# Reading a minibinder interface with a Tenacibaculum lipoprotein

The target was a probable lipoprotein from Tenacibaculum.

Target sequence: MKKLILLLTFIGILISCEEENQSEIVDIHVNHYKNTAVGLSPQFTLLIQEGAILNTDTWHNFYSSIEGFTYEPGYIYALSVKKETIQNPLQDTNSFKYSLQKILSKEKVSEDVSFDLTLKLEGDNFVNTSSSDFLILDAITIDCENLCQELENKLQTENNVFGTFKHIDENNLQLISLN

Starting minibinder: NPPLTDEDFAEIRKLIKEFLEEYMKNNGPVQSEEEFDALFREFIKFIEAKGFHPDEHERDEVRHHMQHKLHKLQQ

All structures and effects on binding described here were computed, and none was tested by experiment.

## Charged side chains on helices 2 and 3

The first candidate, E58A, shortened binder Glu58, a helix 3 residue that rested against target His60. The substitution was expected to weaken binding. Alanine made no lasting contact, and neighboring binder residues Glu56 and His57 lost their polar links to target Lys83 and Glu50. Glu58 probably helped seat this stretch of helix. The starting design remained the running best.

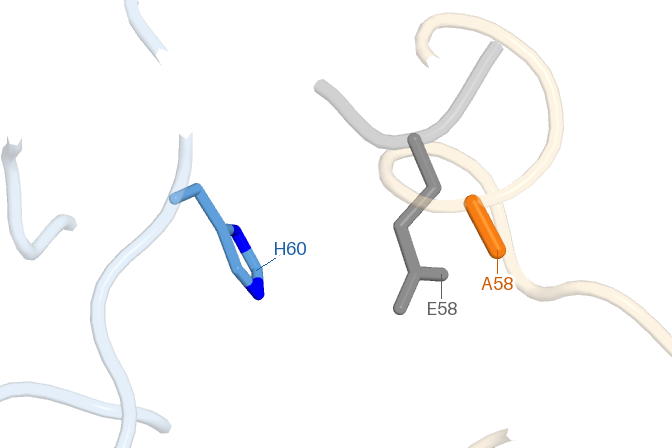
E58A beside target His60, with the old side chain in gray, the new one in orange and target residues in blue. The close-ups each come from a single predicted structure, whose polar contacts are dashed; a bond that most other predictions lack is treated as absent in the text.

K72G removed a lysine near the end of helix 3 that formed a salt bridge with target Asp124. Relative to the running best, it did essentially nothing to predicted binding and was not kept. Glycine had no steady partner, so the bridge was apparently worth little, as is common when water competes for exposed charges.

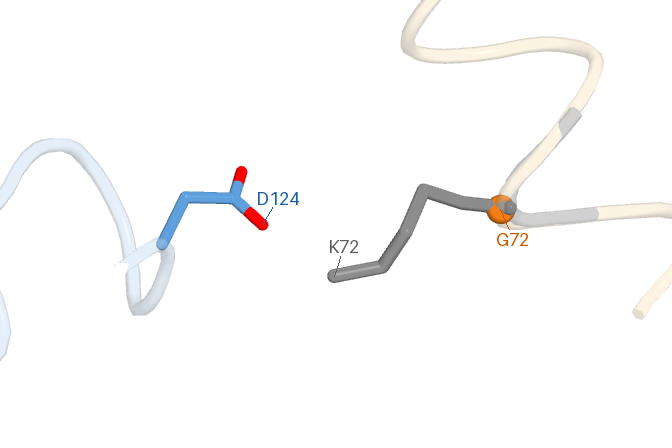
K72G beside target Asp124.

R41E reversed the charge of binder Arg41, which lay against target Asp92 from helix 2. Judged against the running best, this candidate's modeled hold was firmer, and R41E was carried forward. Glu41 only grazed target Thr93, so direct contacts did not explain the gain.

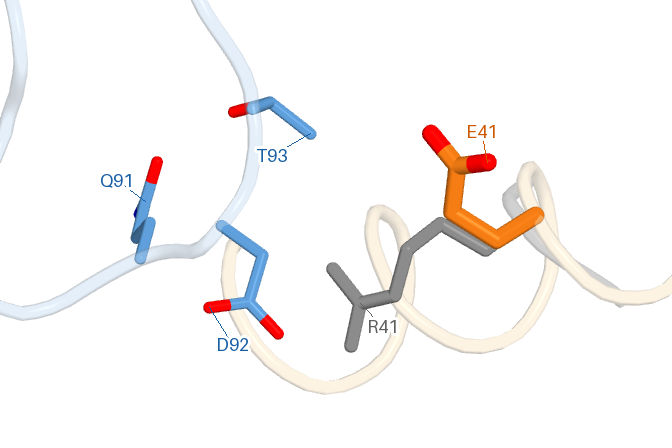
R41E with target Gln91, Asp92 and Thr93.

## The contact face of helix 3

In D60A+H68L, binder Asp60 had only brushed target Tyr63. Binder His68 had nestled against target Val38, Gly39 and Asp124, hydrogen bonding to Asp124 and the Gly39 backbone. Together, the substitutions gave a severely compromised predicted affinity and were dropped. The candidate could not be placed reliably on the target, leaving its contacts unknown. Leucine's inability to make side-chain hydrogen bonds was a plausible cause, although D60A may have contributed.

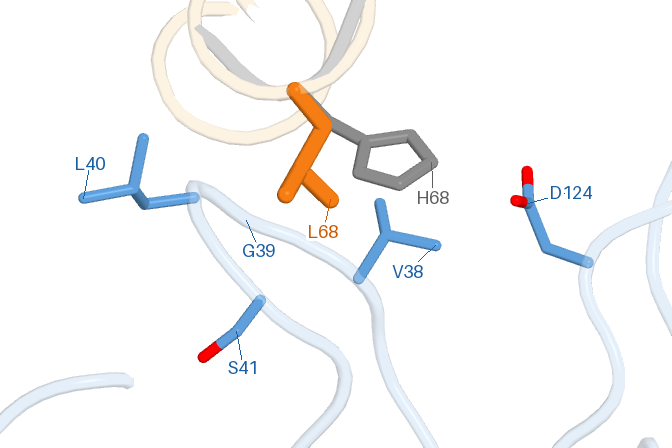
H68L, laid onto the earlier design's pose, with target Val38, Gly39, Leu40, Ser41 and Asp124.

N26E+H65Q changed binder Asn26, a helix 1 residue without a steady target partner, and binder His65, which touched target Val38. This candidate was predicted to stick better than the running best, and both substitutions joined R41E. Glu26 still had no partner, Gln65 still touched Val38, and binder Arg13 lost its packing against target Glu122. These contacts offered no clear explanation, and neither substitution could be credited alone.

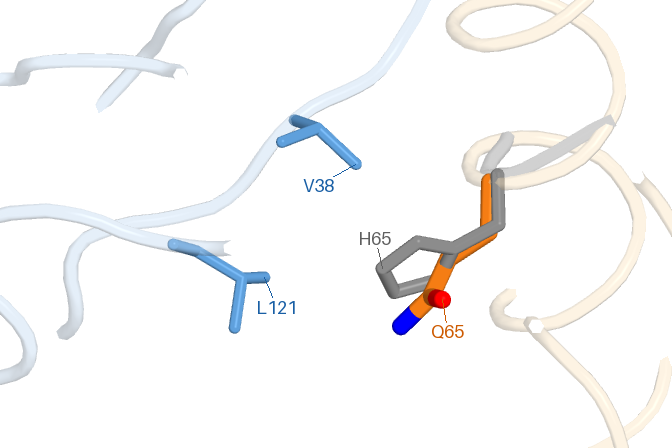
H65Q with target Val38 and Leu121.

E61D shortened binder Glu61, which hydrogen bonded to target Asn61 and Tyr63 and leaned on the latter. This binder was computed to bind more strongly and became the running best. Asp61 preserved those interactions and also packed against Asn61. Nearby, binder His57 reached target Ile48, and binder Glu58 gained a hydrogen bond to target His60. Offering the same carboxylate on a shorter, less flexible arm may have let the helix settle closer to the target's strands.

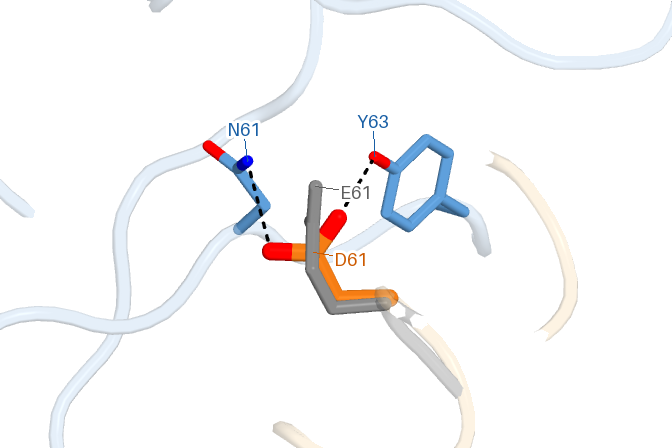
E61D with target Asn61 and Tyr63.

## The strands around target His60

H57I replaced binder His57, which fitted against target Ile48, His60 and Phe62 and hydrogen bonded to target Glu50 and Tyr98. It was expected to weaken binding and was set aside. Isoleucine touched only Glu50 and His60, without hydrogen bonds, and binder Glu56 lost its salt bridge to target Lys83. The site seemed to suit a flat ring with polar edges better than a branched hydrocarbon.

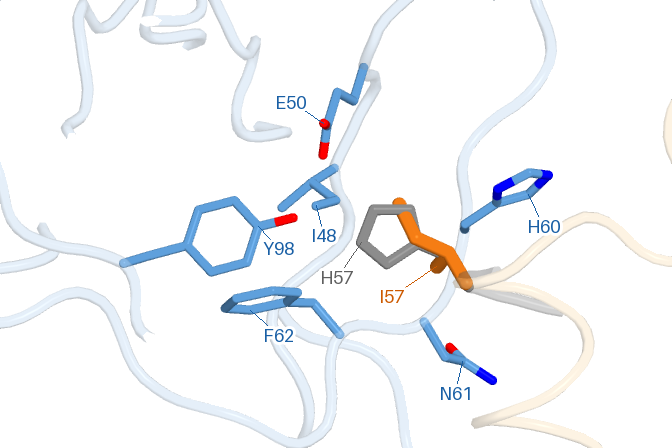
H57I among target Ile48, Glu50, His60, Phe62 and Tyr98.

E58R reversed the charge of binder Glu58, which by now both touched and hydrogen bonded to target His60. Its predicted effect was to reduce binding sharply, so the running best stood. Arginine kept both interactions, but farther away binder Pro3 left target Thr58, and binder Arg13 left target Leu121 and Glu122. As with alanine, the cost may have come from disturbing how the rest of the binder sat. A preserved local contact was no guarantee of a preserved interface.

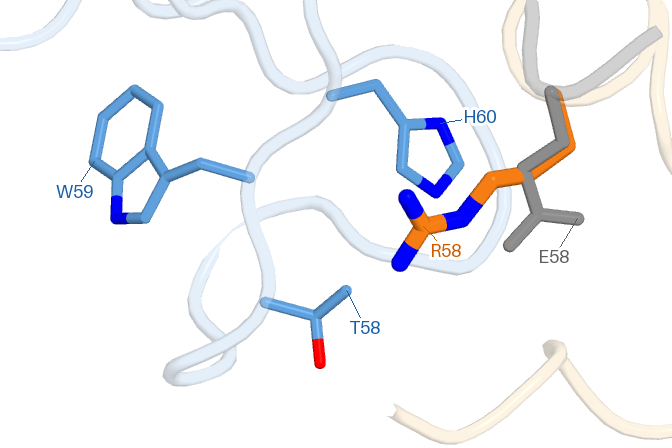
E58R with target Thr58, Trp59 and His60.

## The loop around target Gly39

H68Q altered the binder histidine that linked the target's Val38–Gly39 segment to Asp124. Against the running best, the modeled hold was looser, and the substitution was discarded. Glutamine still touched Val38 and Gly39 and hydrogen bonded to Asp124, but lost the packing on Asp124 and the bond to the Gly39 backbone. Polarity alone apparently could not replace the ring.

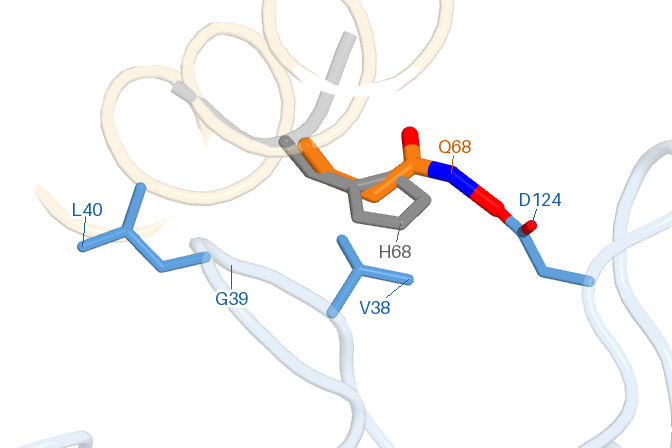
H68Q with target Val38, Gly39, Leu40 and Asp124.

H68Y+H71L changed that same histidine along with binder His71, which lay on target Leu40. Predicted affinity was roughly conserved, and the pair was not adopted. Tyr68 retained the histidine's packing partners and its bond to Asp124, added target Pro42, and bonded to Gly39 backbone to backbone. Leu71 stayed on Leu40. Alongside the leucine and glutamine results, this suggested that position 68 suited a ring able to hydrogen bond, though the two substitutions could have offset each other.

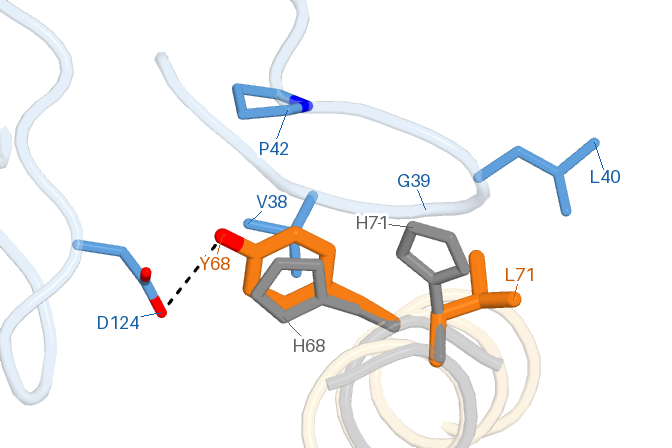
H68Y+H71L with target Val38, Gly39, Leu40, Pro42 and Asp124.

## Contacts along helices 1 and 3

E56D+Q65F shortened binder Glu56, which formed a salt bridge with target Lys83 and touched target Phe96 while lying near the like-charged Glu50. It also enlarged binder Gln65, next to target Val38. This candidate was predicted to stick far worse than the running best and was rejected. Asp56 lost the bridge and scarcely reached Phe96, Phe65 remained on Val38, and binder Glu58 lost its bond to target His60. Insufficient reach at 56 was a likely cause, but bulk at 65 could not be excluded.

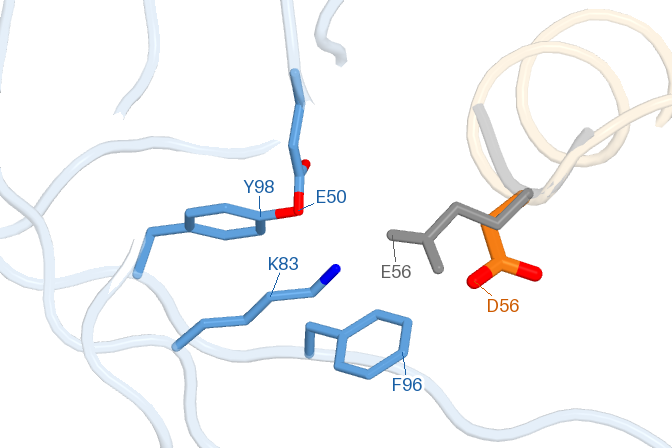
E56D with target Glu50, Lys83, Phe96 and Tyr98.

R13D+E58D replaced binder Arg13, which lay on target Leu121 and formed a salt bridge with target Glu122, and trimmed binder Glu58, the partner of target His60. Computed binding was much weaker, and neither substitution was kept. Asp13 placed a negative charge near Glu122, Asp58 hardly met His60, and binder His68 lost its bond to the target's Gly39 backbone. Repulsion and shortened reach may both have mattered.

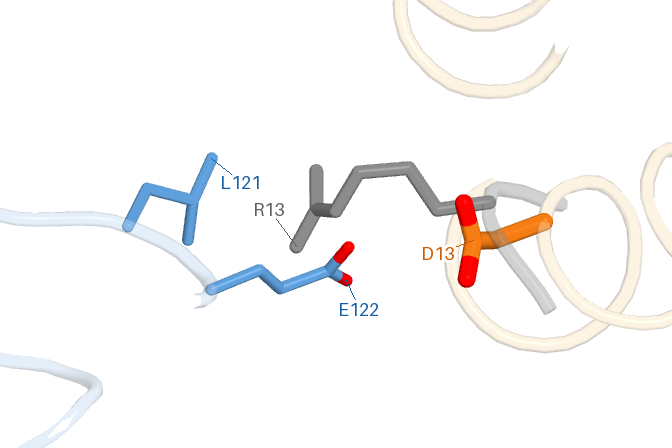
R13D with target Leu121 and Glu122.

Q67K added a positive charge at binder Gln67, which only skimmed target Leu40. It was expected to leave binding about as it was and was not carried forward. Lysine made equally marginal contact, suggesting a position too peripheral to matter much.

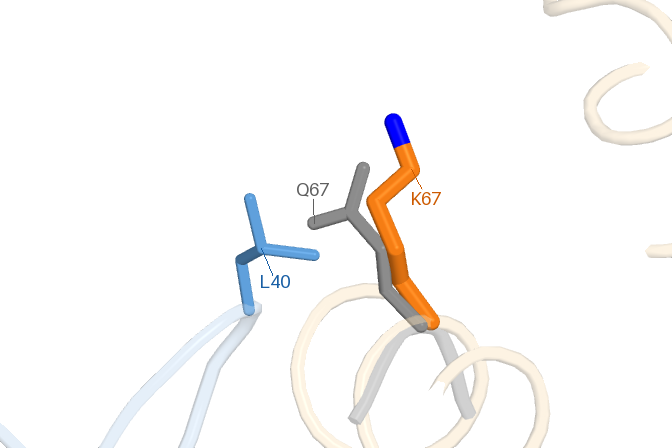
Q67K beside target Leu40.

R13F put an aromatic ring in place of the binder arginine that engaged target Leu121 and Glu122. It greatly reduced predicted binding and was dropped. Phe13 touched Glu122 but could form no salt bridge. The binder shifted, losing contacts made by its Pro3 and Gln65 and the hydrogen bond from its Glu58. Consistent with the aspartate candidate, a long, positive side chain here probably helped fix the binder's orientation.

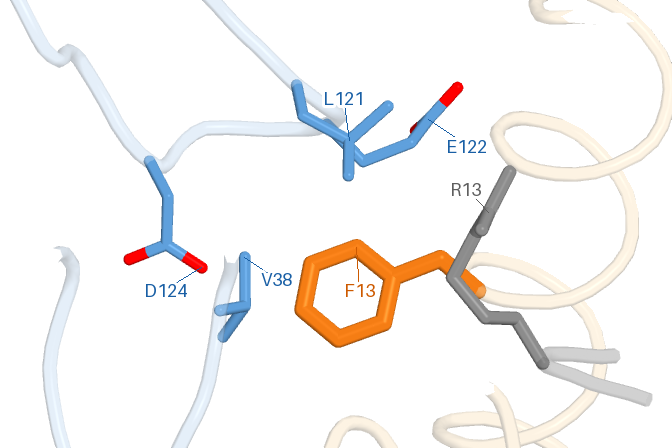
R13F with target Val38, Leu121, Glu122 and Asp124.

E58D+D61S shortened binder Glu58, hydrogen bonded to target His60, and binder Asp61, hydrogen bonded to target Asn61 and Tyr63. The modeled hold was looser than that of the running best, which stayed unchanged. Asp58 kept its bond but not its packing, Ser61 made only glancing contact, and binder His57 left target Ile48. Both new side chains may have been too short, though their effects could not be separated.

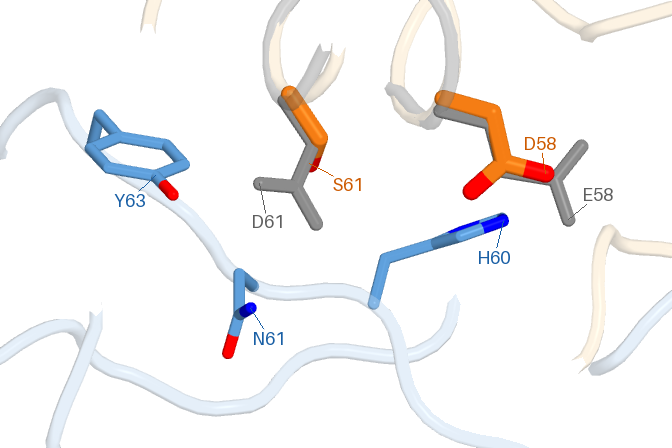
E58D+D61S with target His60, Asn61 and Tyr63.

## The interface as a whole

The best design overall carried N26E+R41E+E61D+H65Q and was predicted to bind far better than the starting minibinder.

Final sequence: NPPLTDEDFAEIRKLIKEFLEEYMKENGPVQSEEEFDALFEEFIKFIEAKGFHPDEHERDDVRHQMQHKLHKLQQ

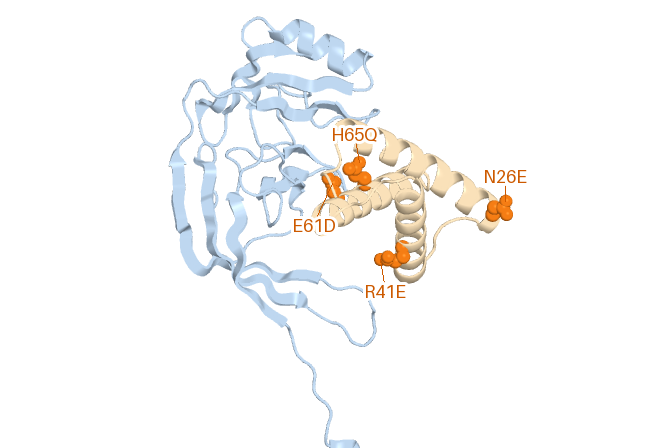
The final complex, with the target in pale blue, the binder in pale orange and the side chains of N26E+R41E+E61D+H65Q as orange spheres.

The predictions favored an interface carried mainly by helix 3, with polar side chains of the appropriate length and shape. Facing the target's strands, they favored binder Glu56 to reach Lys83 and Phe96, binder His57 to combine ring packing with bonds to Glu50 and Tyr98, and binder Glu58 against His60. At binder position 61, aspartate was preferred to glutamate for engaging target Asn61 and Tyr63.

Facing the target's loops, they favored a hydrogen-bonding ring at binder position 68, between Gly39 and Asp124, and binder Arg13 paired with Glu122. Binder Glu41 and the combination of Glu26 and Gln65 were also preferred, for reasons the contacts did not reveal. Binder positions 67 and 72 tolerated the substitutions tried, as did 71 alongside Tyr68.

The predictions argued against replacing the binder's Arg13, His57 or His68 with purely hydrophobic residues, and against removing or reversing the charge at 58. Less certainly, since the evidence came from paired substitutions, they discouraged an acid at 13, shorter acids at 56 and 58, serine at 61 and phenylalanine at 65.